Side-chain changes in a minibinder against a Streptomyces dehydratase

The target was a putative pterin-4-alpha-carbinolamine dehydratase from Streptomyces.

Target sequence: MKGDEITRSFGIRYHGGVAVIVHVADIERLISHHADIDLRWGEVRFSITTHDAGRKLTEADFDLARRIDAIAQAHMAEPLDS

Starting binder sequence: SVEEIKKLAKEAKAVLDKFDEKNAEKQKKELTKLADKLQAIVDEADVVVFILLKVFIGKIRLFVQNGEPSPAEIDRIYQLLREELGF

Predicted structure:
């Protein structure tokens, strides 16, 4: 675990990654918690942290990570960092 | 084709609308088959429909996987897809 963030990376074609982002963003607005998102050719990355500087990770961060893992699986994206 | 996308999306919505926990195993298998069929033709859509359709498929598969989101939550993406395709 990198400092005060949780990271996830998935292999997926570019426009498939856009769809994952849209799906994740829809969930994020419902739960009022968000990730930093980075879309590159063949890969989408998520970095999840609580905005408060110096704060430890919270249950909201872990919950969002679990939801992102489930969404990525539903979109048939391949985990890259496991 | 667009017409096949409309047909399959309507079929999936119909299963979701009448989803019944007593028939969950059968209906989830039905939804998986419809998601697979939609997945097979999704690349034929223009970019807007492609994105909406991939999210629709993804929500269906997530529902099959985890029981969430509910069929009612999937309806929102279905309505956007209807508007975009004109049905």
């Amino acid at each position: 675990m990198k400092g005060d963030e949780i990271t996830r990376s998935f292999g997926i074609r570019y426009h498939g990654g856009v769809a994952v982002i849209v799906h994740v963003a829809d969930i994020e607005r419902l739960i009022s918690h968000h990730a930093d998102i980075d879309l590159r050719w063949g890969e989408v990355r998520f970095s999840i942290t609580t905005h408060d500087a110096g704060r430890k990770l919270t249950e909201a961060d872990f919950d969002l990570a679990r939801r992102i893992d489930a969404i990525a699986q539903a979109h048939m994206a391949e985990p890259l960092d496991s | 084709s667009v017409e096949e996308i409309k047909k399959l999306a309507k079929e999936a919505k119909a299963v979701l609308d009448k989803f019944d926990e007593k028939n969950a195993e059968k209906q989830k298998k039905e939804l998986t088959k419809l998601a697979d069929k939609l997945q097979a033709i999704v690349d034929e859509a223009d970019v807007v429909v492609f994105i909406l359709l991939k999210v629709f498929i993804g929500k269906i598969r997530l529902f099959v996987q985890n029981g969430e989101p509910s069929p009612a939550e999937i309806d929102r993406i279905y309505q956007l897809l209807r508007e975009e395709l004109g049905f």

All structures and changes in binding described here were computed by a prediction model, and none was measured.

The first change was Q65→K, in helix 3 of the binder. Q65 packed against the target's Q73 and A74 and formed a hydrogen bond to the A74 backbone. The variant ranked worse than its parent sequence, the starting design. The model could not place it on the target with confidence, so any reason is an inference: a longer, charged lysine may have fitted this spot less well than a neutral amide.

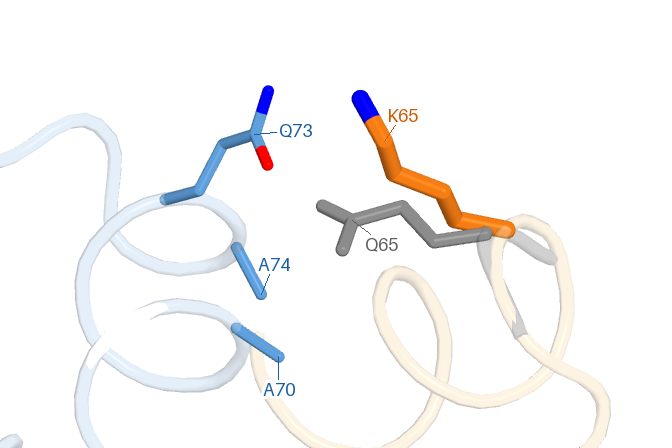
Q65→K beside target A70, Q73 and A74, with the old side chain in gray, the new one in orange and target residues in blue. Dashes in these pictures mark polar contacts in a single prediction; the description keeps to bonds found in a majority of the models.

L62→Y altered a helix 3 leucine that rested on the target's A70. This variant was a poorer predicted binder than the parent sequence. Its binding arrangement was uncertain, but a rigid ring with a polar tip may have been hard to accommodate where a branched aliphatic chain had lain.

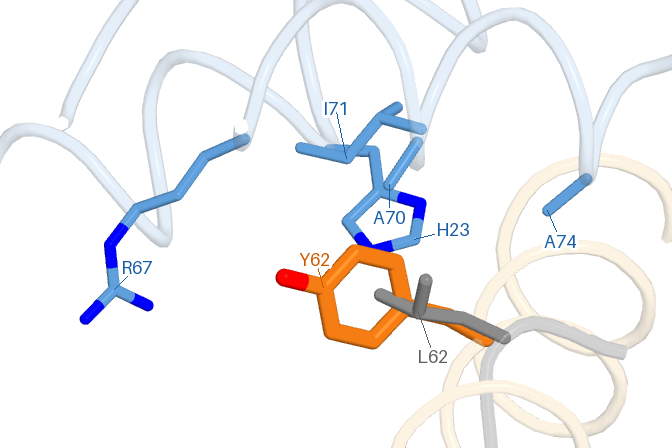
L62→Y with target H23, R67, A70, I71 and A74.

One helical turn earlier, G58→W replaced a glycine that only grazed the target's H23, A74 and H75. The change was expected to hurt binding, and no reliable complex emerged. Sparse contacts at a glycine need not mean a large cavity, and the indole ring probably required more room than there was.

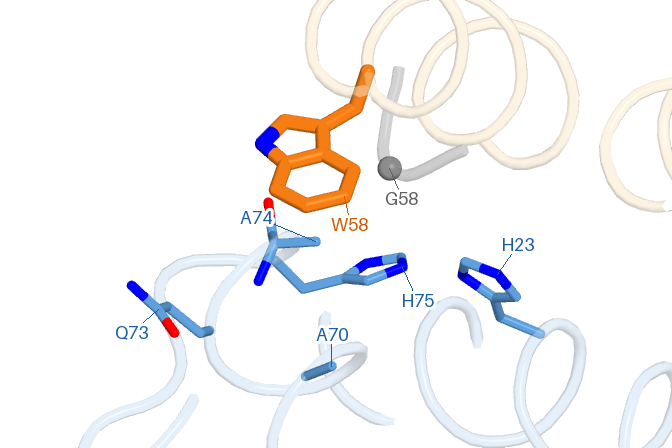
G58→W with target H23, A70, Q73, A74 and H75.

In the binder's helix 4, E73→D shortened an acidic side chain that just brushed the target's L30. The variant ranked about level with the parent sequence and was not kept. The aspartate lay near the like charge of target D26, and binder V55 lost its packing on target H23. Neither difference registered in the outcome.

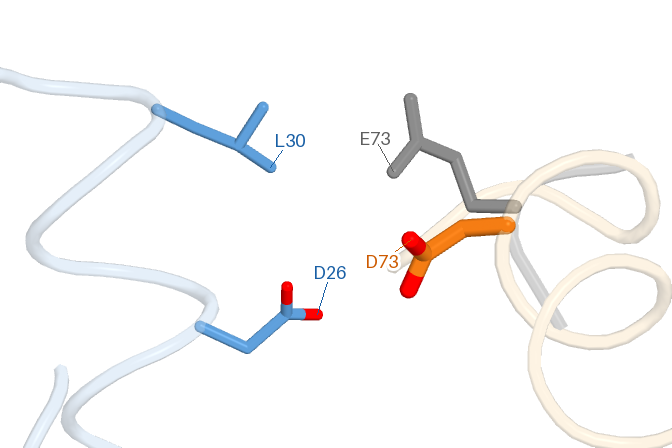
E73→D with target D26 and L30.

Back in helix 3, K59→N changed a lysine that packed on the target's H23 and formed a salt bridge with its D26. The variant scored below the parent sequence. It had no dependable placement, though the chemistry suggested a reason. Lysine offers a long hydrocarbon stem for packing and a positive tip for pairing with an acid, whereas asparagine is short and neutral.

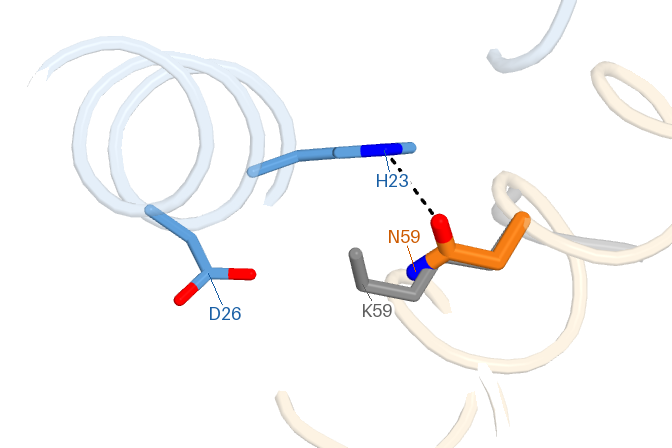
K59→N with target H23 and D26.

V55→S changed a helix 3 valine that lay against A19, V22 and H23, all on one target helix. The result was a poorer predicted binder, whose position on the target remained unresolved. A small hydroxyl-bearing side chain would probably have covered this largely nonpolar patch poorly.

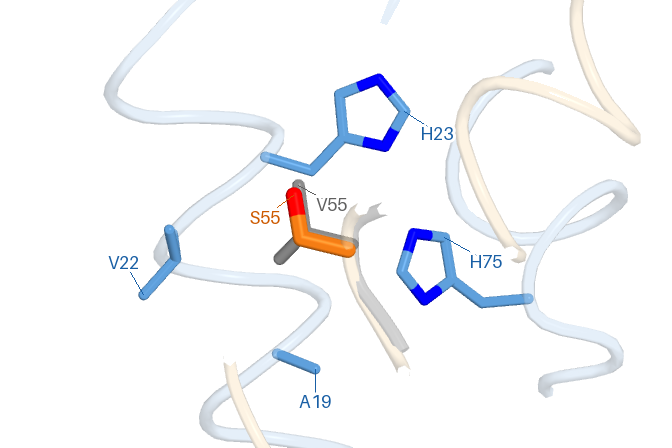
V55→S with target A19, V22, H23 and H75.

V55→A put alanine in place of the same valine on target A19, V22 and H23. It ranked worse than the parent sequence, again without a trustworthy complex. Since alanine is nonpolar, serine's polarity was unlikely to be the whole explanation for the previous result. Both changes removed valine's branched bulk, which was probably needed to reach the target.

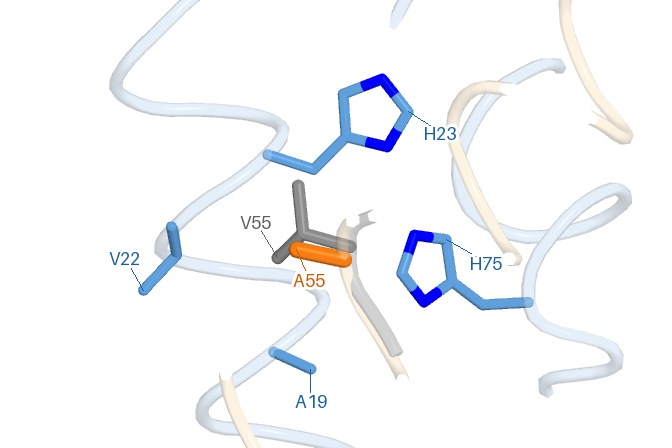
V55→A with target A19, V22, H23 and H75.

V48→I added a methylene group to a helix 3 residue that had no consistent contact with the target. The variant scored far above the starting design and became the parent sequence. Isoleucine made no lasting target contact either, so the contacts did not explain the gain. It may have improved packing within the binder and steadied the helix that faced the target.

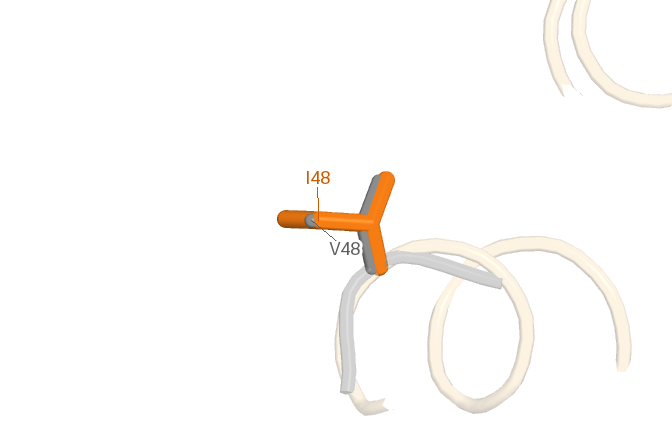
V48→I, with no target residue near enough to be drawn.

Q65→K was then made with I48 in place. In this parent sequence, Q65 packed on the target's Q73 and A74. The variant was a far poorer predicted binder. Lysine formed a hydrogen bond to Q73 but gave up the glutamine's packing, and binder V55 lost its contact with target A19. An exposed hydrogen bond competes with water and may have been a poor exchange for that fit. Lysine had now ranked below glutamine in both backgrounds.

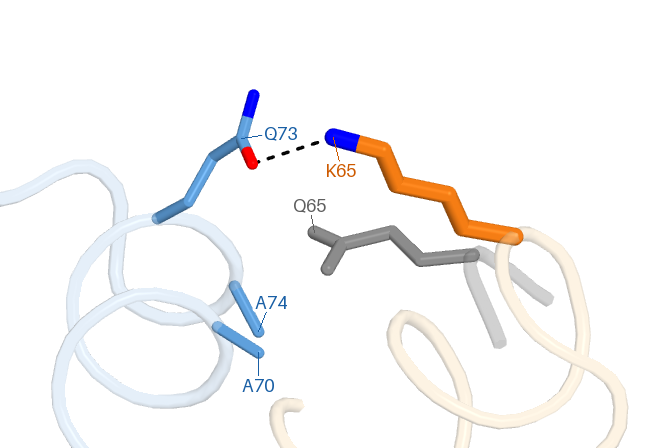
Q65→K in the I48 background, with target A70, Q73 and A74.

E68→A removed a charge from a binder loop, where the glutamate made only glancing contact with the target's R67. The variant scored about the same as the parent sequence and was set aside. Alanine had no persistent target contact. Elsewhere, binder F50, I51 and L62 gained packing on target G16, V22 and I71, respectively, while binder V55 lost target A19 and binder Q65 lost target Q73. Contacts could evidently shift without altering the prediction.

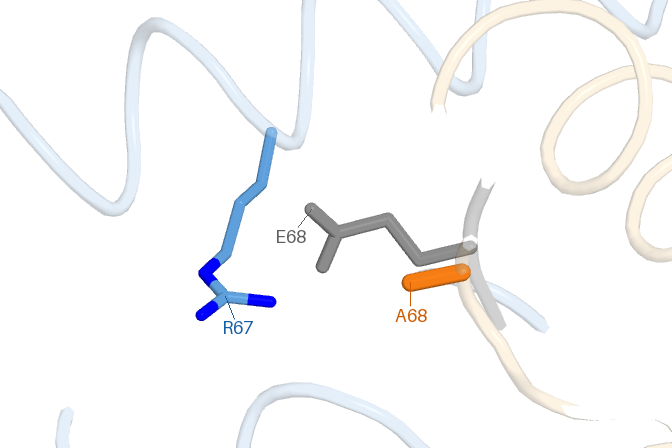
E68→A with target R67.

K59→H returned to the binder lysine that packed on target H23 and paired with target D26. This change was expected to hurt binding greatly. Histidine still packed on H23, but a hydrogen bond to D26 replaced the salt bridge. Histidine is mostly uncharged near neutral pH, so this result and the asparagine one together suggested that the site needed lysine's positive charge, its reach, or both.

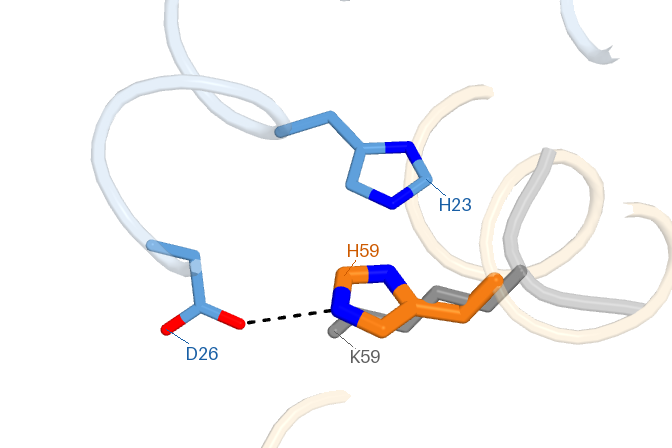
K59→H with target H23 and D26.

L62→T placed a smaller, polar residue where the binder's leucine packed on target A70. The variant ranked worse than the parent sequence. Threonine only skimmed the target's H23, A70, I71 and A74, and binder Q65 lost its packing on target Q73. New contacts elsewhere did not make up the difference: binder Q39 and V47 packed on target M76 and H15, and binder K54 formed a hydrogen bond to the target's H75 backbone. With tyrosine also disfavored, leucine's size and nonpolar surface seemed the best match tested here.

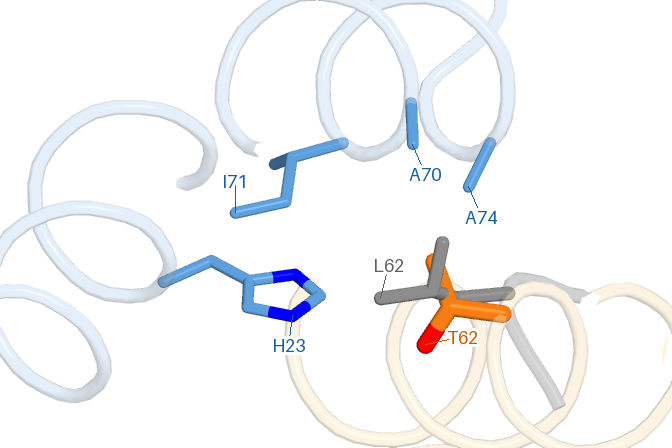
L62→T with target H23, A70, I71 and A74.

F50→Y added a hydroxyl to a helix 3 ring that packed on the target's H15. The variant was a better predicted binder and became the parent sequence, carrying I48 and Y50. Tyrosine kept the H15 contact, packed on target G16 and formed a hydrogen bond to its backbone. Glycine leaves its backbone accessible, so the hydroxyl probably added a polar anchor without sacrificing ring packing.

The rest of the interface also adjusted. The binder's Q39, V47 and K54 gained the same contacts seen with L62→T, so these alone did not account for the improvement. Binder V55 and Q65 lost their packing on target A19 and Q73, and binder R76 lost a salt bridge with target D26.

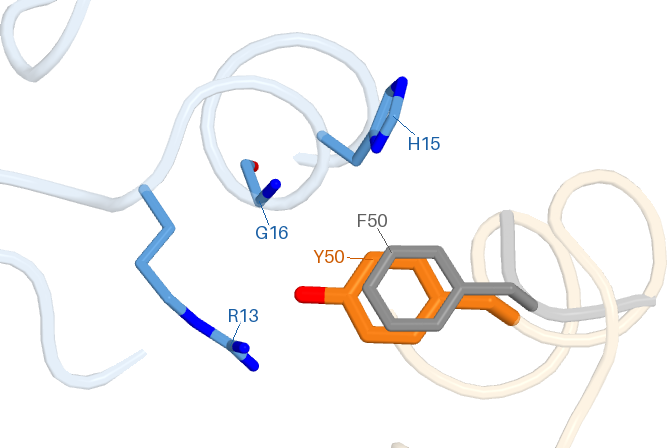
F50→Y with target R13, H15 and G16.

G58→A added a methyl group to the binder glycine that lightly touched target H23, A74 and H75. The variant scored above the parent sequence and replaced it, bringing A58 forward with I48 and Y50. Alanine packed on A74 and H75, although binder V55 and R61 lost their packing on target V22 and A74. The methyl probably filled a gap too small for tryptophan. Alanine also favors a helix more than glycine does, which may have contributed.

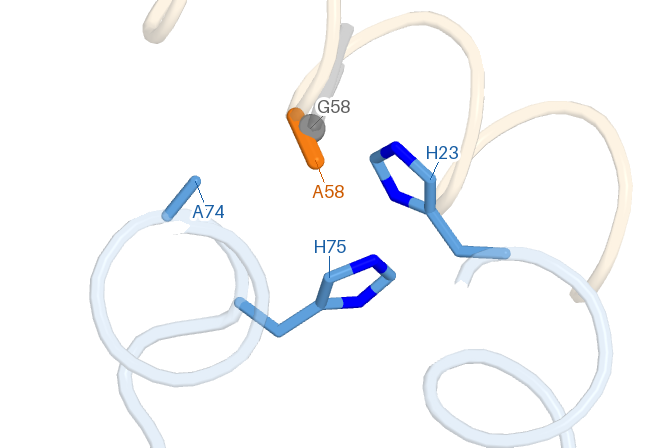
G58→A with target H23, A74 and H75.

K54→I changed a helix 3 lysine that packed on the target's A19 and H75 and formed a hydrogen bond to the H75 backbone. The variant ranked far worse than the parent sequence, and the model found no convincing way to dock it. Isoleucine has no side-chain hydrogen bond donor and is bulky near the backbone, so it probably could not reproduce lysine's slender reach across the two target helices.

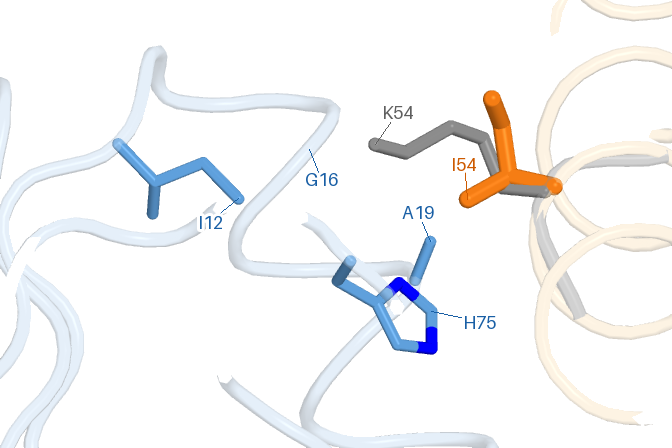
K54→I with target I12, G16, A19 and H75.

A58→W replaced the binder alanine that sat against target A74 and H75. The variant scored far below the parent sequence and could not be positioned reliably. Tryptophan had now fared worse than both glycine and alanine, consistent with a tight space where a methyl fitted but a large ring would push the proteins apart.

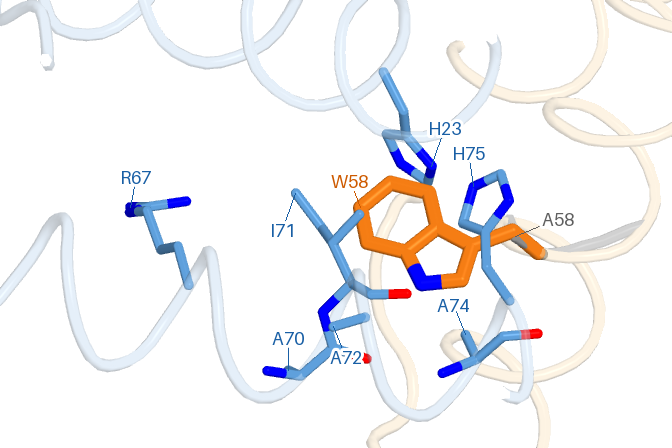
A58→W laid onto the earlier design's pose, with target H23, R67, A70, I71, A72, A74 and H75.

V55→Y enlarged the binder valine, which in this parent sequence packed only on target H23. The change was expected to hurt binding severely, and the resulting complex was uncertain. Tyrosine probably crowded the target helix. Because serine and alanine had also ranked worse, the position appeared to have a narrow size preference.

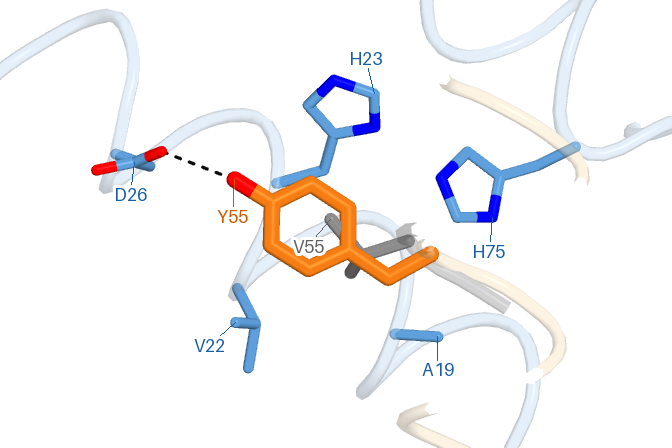
V55→Y with target A19, V22, H23, D26 and H75.

The best design overall carried V48→I, F50→Y and G58→A. It was a far better predicted binder than the starting design, and its interface was modelled with confidence.

Final binder sequence: SVEEIKKLAKEAKAVLDKFDEKNAEKQKKELTKLADKLQAIVDEADVIVYILLKVFIAKIRLFVQNGEPSPAEIDRIYQLLREELGF

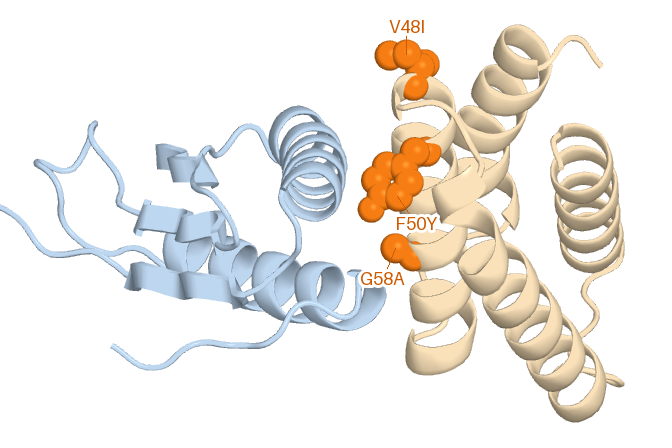
The whole final complex, with the target in pale blue, the binder in pale orange and the side chains that differ from the start as orange spheres.

For this target, the predictions favored a binder helix fitted closely against two target helices, one bearing H15 to D26 and the other A70 to H75. Along the first, they favored binder Y50, with its ring on H15 and its hydroxyl reaching the G16 backbone, and a medium-sized nonpolar V55 against H23. Along the second, they favored a small A58 on A74 and H75 and an aliphatic L62 on A70, I71 and A74. Lysines suited two binder positions, with K54 packing on target A19 and H75 and bonding to the H75 backbone, and K59 packing on target H23 and pairing with D26. Isoleucine was strongly preferred to valine at binder position 48, despite making no steady target contact.

Other binder residues contributed contacts but were never varied. I51 covered target V18, A19 and V22, V47 packed on target H15, and Q39 packed on target M76. D43 formed a salt bridge with target R13, and R76 paired with target D26 in the final model, although it also lay near the like charge of target R29.

On the binder, the predictions argued against large aromatic rings at 55, 58 and 62, smaller side chains at 55 and 62, isoleucine at 54, shorter neutral residues at 59, and lysine at 65. The peripheral changes at 68 and 73 made little difference. Where the helices met, the predictions favored small additions that preserved the existing fit, such as a methyl to fill a gap or a hydroxyl to reach exposed backbone.